Student: The target is an ANAPC4_WD40 domain-containing protein from Strongyloidea.

Target sequence: MEKIFAWSPCSGWLCLASQVQAAVQINFFTHKGARLESVVVQRKGTVSTLAWHPSSVIVIVGWSEGLLTAISPEKNEEITVEEELKSNVKFLLFSDDGKCLWAVLEDGNCNLYSFTTNNSMEKIGQANVGDNPTAFCKRLNL

Starting minibinder: SEEVELEEFLEVFSEFFDEEVVEAMRELFELLDKLRDGKVSAEEFAEVKRKAEKVAELIEKNHGYEVDVFVRVVDNGDKSRPYIEMTMRPRPRR

Here is the predicted structure of the unmutated complex.
């Protein structure tokens, strides 16, 4: 069964996405390990990747069905930020300043989104990187 | 208390992974908690990376996953913090 763990760099909170058969459960844990019982995302689908914002307690979740959602666990909020991608979202990467998010798609396209502190995302670019788009995006932040 | 909260997380984790993996995860979690309030030095980041890679190695070895570990430093002006992500996919059977 697929599982994804990621720790927020600013808060130390842990996001755990766990796929069990036809269900996905997304749980959050504080930096001390306490589960946030008020914020449990459970839905049908497949989570393929996630990325924490570098300086806000916000995680972006990439779904194989071509969906991007944003979860603010402190506010117990989940919103859809992109819903008709034509390919699996393989990798998500925030810039260090948190102003941009790259979404790497399985078909080789990379979408660039602007991100604001109001949890607002806007697609501002798209490129086909061709060979090894995940490595390309990882190098942009190193 | 903090020990109780971490044990609650590890109980959940133990539903998926064996005691060897759980213990490695405990060590990683405790290290991350120690480092919460400061800038991460190069030596501290190397320790974080080593412990994260140990967790991933044990998951691969003991549970038959392919684990992709992404570890980097996020430096956004005032802080330098470790970012850690692990993605586990079932290894194709052979």

All structures and outcomes here are computed predictions, untested by experiment.

The first trial is M88D. The binder's M88, in its second strand, pairs backbones with target K3 and packs against K3 and F5. What happens?

Tutor: The substitution is predicted to destabilize the complex greatly, and no reliable binding mode emerges. Aspartate probably puts a charge where target F5 needs a nonpolar neighbour.

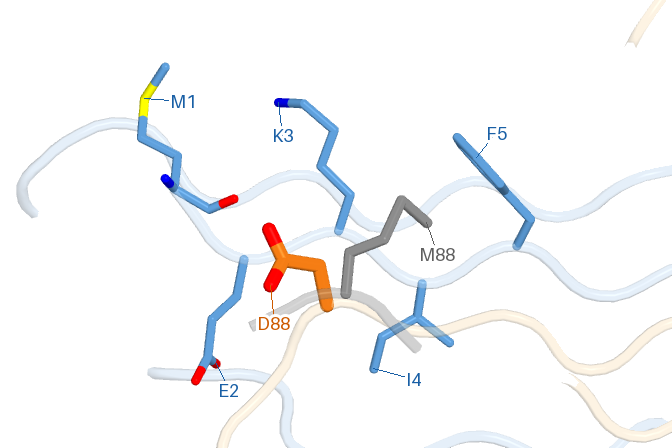
M88D overlaid on the earlier pose near target M1 through F5, with the old side chain gray, the new one orange and target residues blue. Dashes in these pictures mark polar contacts in a single prediction; the text follows the consensus of the predictions, so the two can differ.

Student: What about V12E/F16L in the binder's first helix? V12 grazes target F29 and R35, while F16 rests against target K3.

Tutor: The predicted effect is positive, making this the best design so far. E12 forms a salt bridge with target R35, hydrogen-bonds to N27 and packs on F29, while the binder's L16 keeps the K3 contact. The new polar contacts plausibly help, though neither substitution is tested alone.

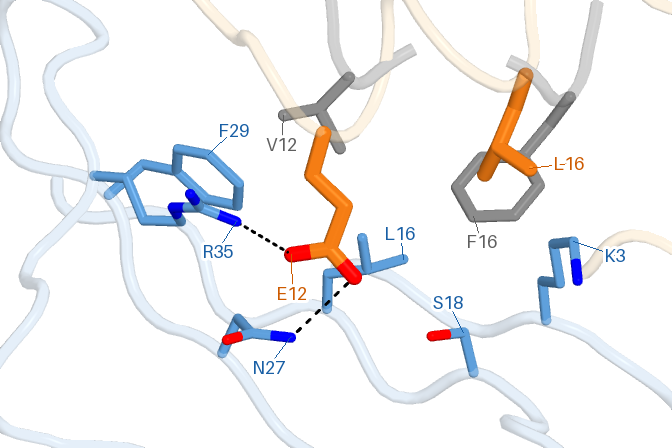
V12E/F16L with target K3, L16, S18, N27, F29 and R35.

Student: On that design, what does P82V do? P82, in the binder's second strand, only brushes target P9.

Tutor: It gives a poorer predicted binder. Valine's contact with P9 is just as faint, so the contacts offer little explanation. Proline may help shape the binder's backbone here.

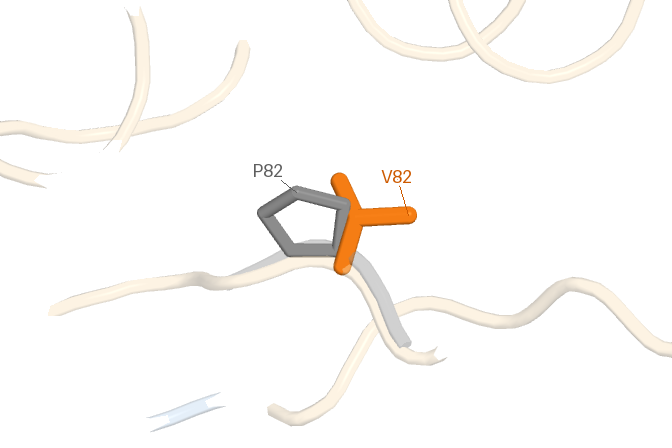
P82V, with no target residue close enough to be drawn.

Student: Next is V74H/M88D. V74, in the binder's first strand, touches target D96, and M88 lies against target K3 and F5.

Tutor: The predicted effect is strongly negative, with no dependable pose. M88D does the same alone in the starting design, so this says little about histidine at 74.

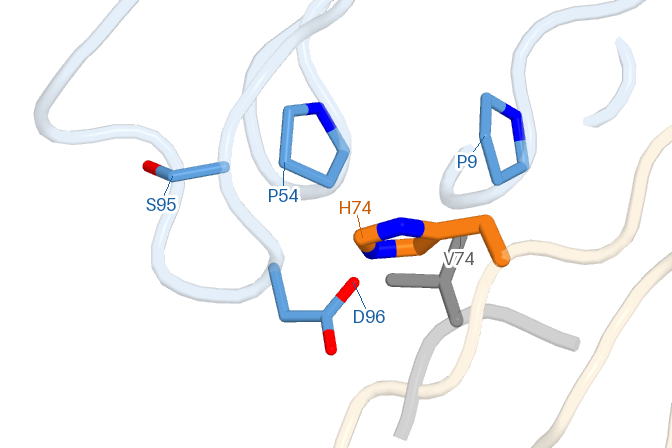
V74H with target P9, P54, S95 and D96.

Student: And M88Y, putting a ring where methionine meets target K3 and F5?

Tutor: That is a far poorer predicted binder. Tyrosine retains the backbone hydrogen bond and both packing contacts, but elsewhere the binder's F29 loses target L14 and its M86 loses target W7. Perhaps the ring is too bulky and shifts the fit.

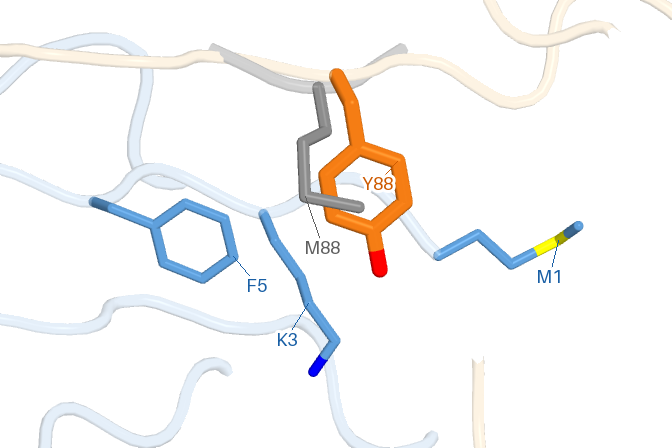
M88Y with target M1, K3 and F5.

Student: How does R81Y/Y83S fare in the binder's second strand? Both original residues pack on target P9. R81 hydrogen-bonds to the backbone of P9 and C10, while Y83 packs on target W52 and hydrogen-bonds to its backbone.

Tutor: The pair is predicted to destabilize the complex severely, leaving its arrangement uncertain. Serine lacks tyrosine's ring and reach, and tyrosine cannot copy arginine's multiple hydrogen bonds. Either loss could be responsible.

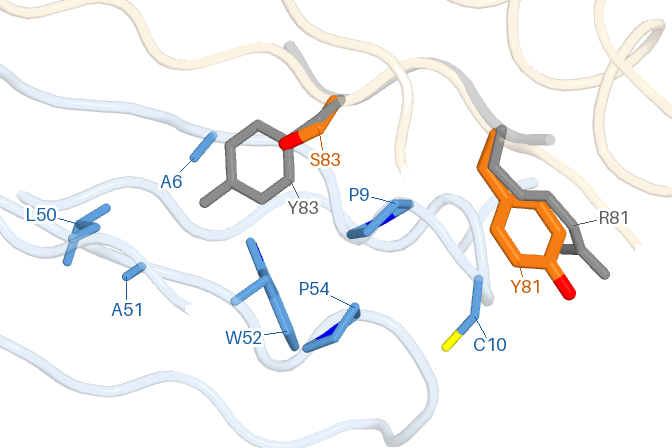
R81Y/Y83S with target A6, P9, C10, L50, A51, W52 and P54.

Student: L28, in the binder's second helix, packs against target W7. What comes of L28M?

Tutor: The predicted effect is large and negative, and the binder has no trustworthy placement. Both side chains are nonpolar, so shape may matter: branched leucine could fit against the tryptophan, or support the helix's packing, better than flexible methionine.

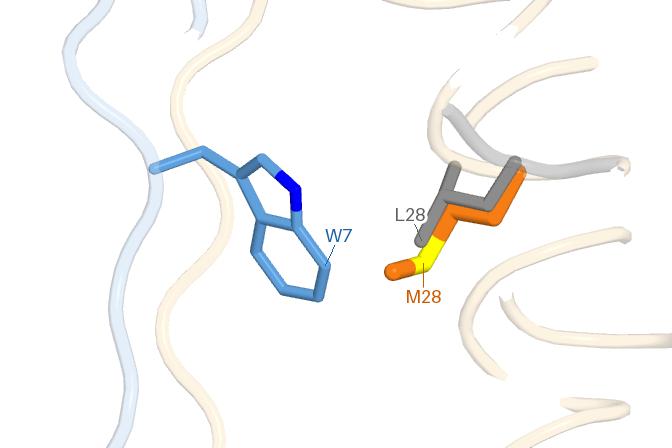
L28M overlaid on the earlier pose beside target W7.

Student: What about D33E/D75A? The binder's D33, in the second helix, forms a salt bridge with target K32. Its D75, in the first strand, has a backbone hydrogen bond to target D96.

Tutor: This is predicted to destabilize the complex. A75 keeps its hydrogen bond, but E33 loses the salt bridge and only skims target H31. The longer side chain may misplace the charge, although D75A could also contribute.

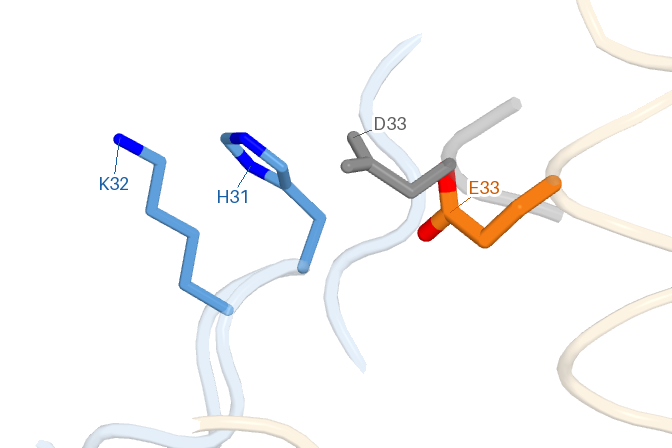
D33E with target H31 and K32.

Student: Then E12Y/D75G? The binder's E12 engages target N27, F29 and R35, and its D75 makes that backbone bond to target D96.

Tutor: The result is a poorer predicted binder. Y12 packs on target L16 and F29 but gives up the N27 hydrogen bond and R35 salt bridge. G75 still bonds to D96. Extra packing may not repay the lost polar contacts, or glycine may loosen the strand.

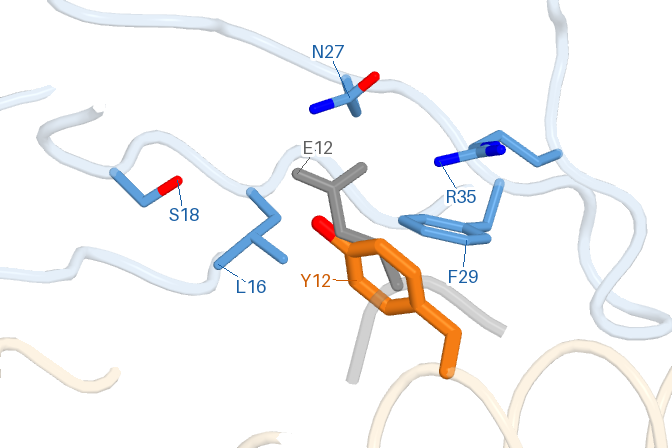
E12Y with target L16, S18, N27, F29 and R35.

Student: Consider F29K/Y83K. The binder's F29, in the second helix, contacts target W7, L14, H31 and G33, while its Y83 lies against target P9 and W52.

Tutor: The predicted effect is sharply negative, with no convincing docked structure. Each substitution replaces an aromatic ring with a charged chain at a largely nonpolar patch, so both are plausible causes.

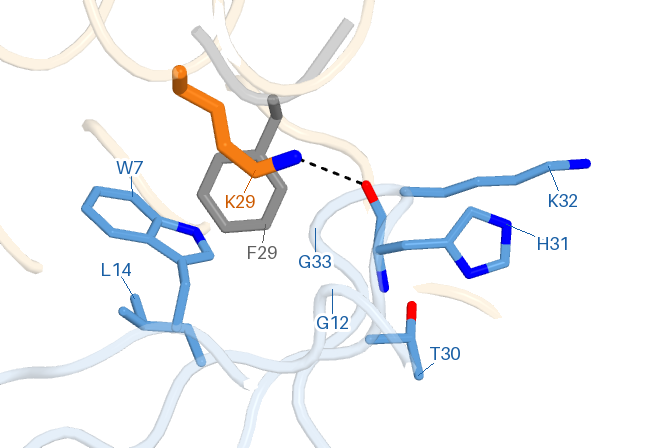
F29K with target W7, G12, L14 and T30 through G33.

Student: And L28K/R89Q? The binder's L28 sits on target W7, and its R89, in the second strand, touches target E2.

Tutor: These are predicted to destabilize the complex markedly, and the pose is unresolved. Since even methionine fares badly at 28, lysine is a likely cause. Glutamine also removes a positive charge beside target E2, and the effects cannot be separated.

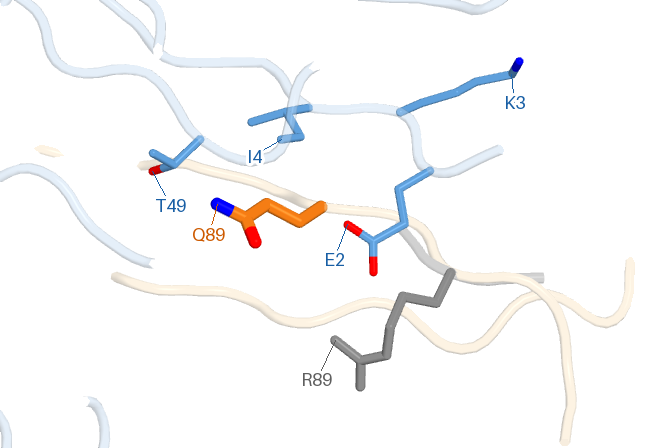
R89Q overlaid on the earlier pose near target E2, K3, I4 and T49.

Student: What does M88V do where methionine contacts target K3 and F5?

Tutor: It yields a better predicted binder and becomes the best design so far, alongside V12E/F16L. Valine keeps the K3 backbone bond and F5 packing, though it stops packing on K3. The binder's L6 and E8 gain hydrogen bonds to the backbone of target K32 and R35, respectively. Compact, nonpolar and strand-favoring, valine probably fits where aspartate is too polar and tyrosine too large.

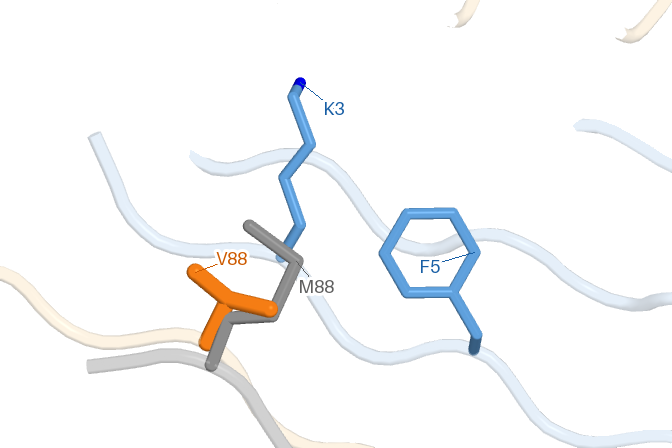
M88V with target K3 and F5.

Student: From there, what about E2D/Y83K? The binder's E2, in its opening loop, hardly reaches target K32, while its Y83 engages target P9 and W52.

Tutor: The predicted effect is heavily negative, without a credible pose. E2D is conservative and peripheral, so suspicion falls on Y83K. Every variant replacing Y83 has fared similarly, though always with a second substitution.

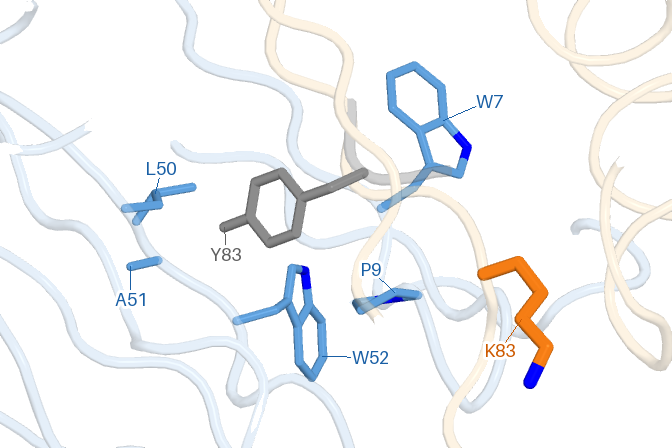
Y83K overlaid on the earlier pose near target W7, P9, L50, A51 and W52.

Student: Next is E5R/P82I. E5, in the binder's first helix, packs on target K32 and A34, and its P82 just grazes target P9.

Tutor: This is a much poorer predicted binder. R5 keeps K32 but loses A34, and I82 remains marginal. Arginine may be repelled by the target's lysine, and losing the proline may cost something too, as P82V suggests.

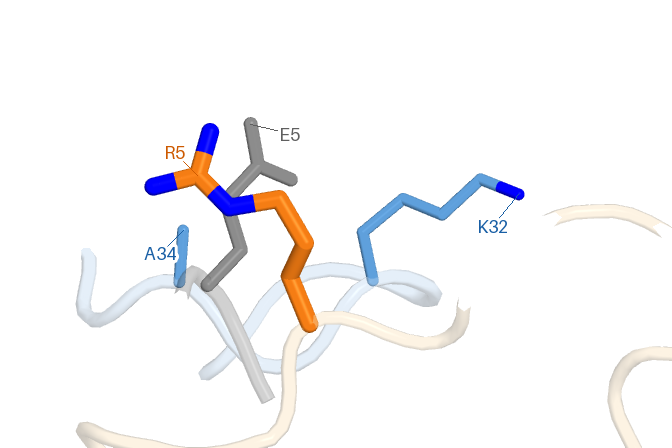
E5R with target K32 and A34.

Student: How about V74Y/D75S? The binder's V74 now touches target P9, P54 and D96, and its D75 has the backbone bond to D96.

Tutor: The predicted effect is essentially neutral, so neither substitution is kept. Y74 adds contacts with target F94 and S95, but S75 loses its hydrogen bond, as does the binder's R81 with target P9. Gains and losses may cancel.

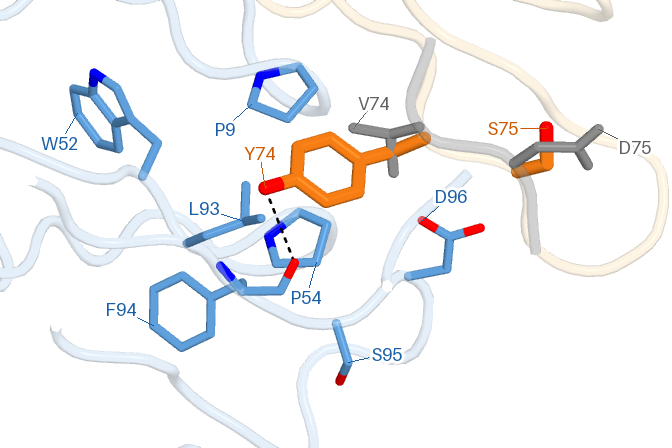
V74Y/D75S with target P9, W52, P54 and L93 through D96.

Student: And R36Y/P90E, both in binder loops? R36 hydrogen-bonds to the backbone of target S11 and packs on H31, while P90 makes only slight contact with target M1.

Tutor: The pair is predicted to stabilize the complex and is kept. Y36 gives up the hydrogen bond but packs on both S11 and H31. E90 packs on M1 and hydrogen-bonds to its backbone. Unlike proline, glutamate has a backbone NH, which may extend the strand pairing. Either substitution could supply the gain.

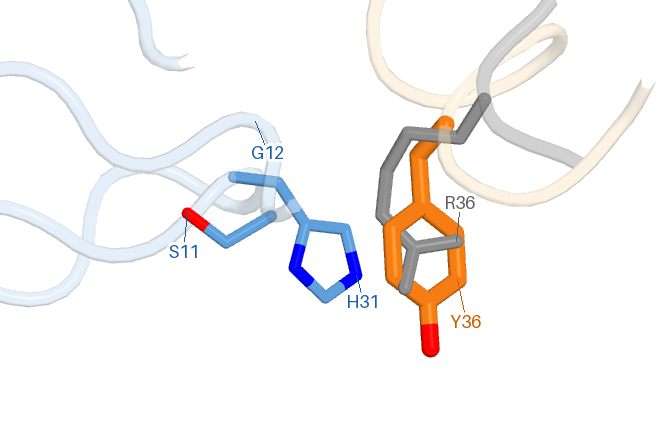
R36Y with target S11, G12 and H31.

Student: Which design is best overall?

Tutor: The one carrying V12E/F16L/R36Y/M88V/P90E, a far better predicted binder than the start, with a confidently modelled interface.

Final sequence: SEEVELEEFLEEFSELFDEEVVEAMRELFELLDKLYDGKVSAEEFAEVKRKAEKVAELIEKNHGYEVDVFVRVVDNGDKSRPYIEMTVRERPRR

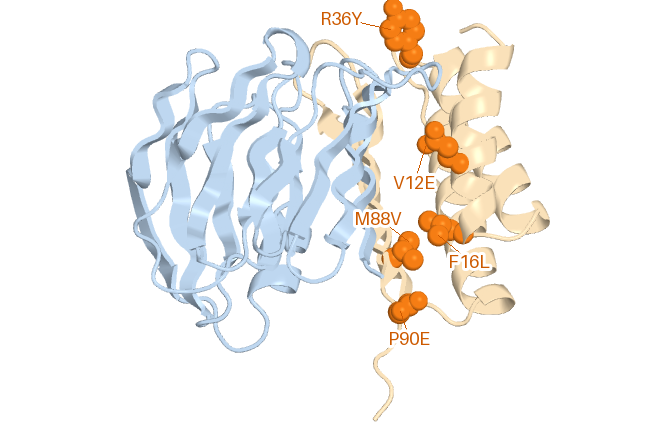
The final complex, with the target pale blue, the binder pale orange and side chains that differ from the start as orange spheres.

Student: What does this target want from a binder?

Tutor: The predictions favor a strand whose backbone pairs with target W7, F5, K3 and M1, through binder positions 84, 86, 88 and 90. Position 88 does best with compact, nonpolar valine, and 90 may benefit from a free backbone NH.

They also favor nonpolar helix residues around target W7 and L14, notably the binder's L28 and F29, and tyrosine at 83 against target P9 and W52. The binder's F70 and R72 contact target L93 and its neighbours, but remain untested.

Around the edges, the favored pattern is glutamate at 12 facing target R35, aspartate at 33 facing target K32, arginine at 81 by target P9 and tyrosine at 36 on target H31, though this evidence comes from paired substitutions.

The predictions argue against aspartate or tyrosine at 88, replacing L28 or P82, and, less certainly, lysine at 29 or 83 and arginine at 5.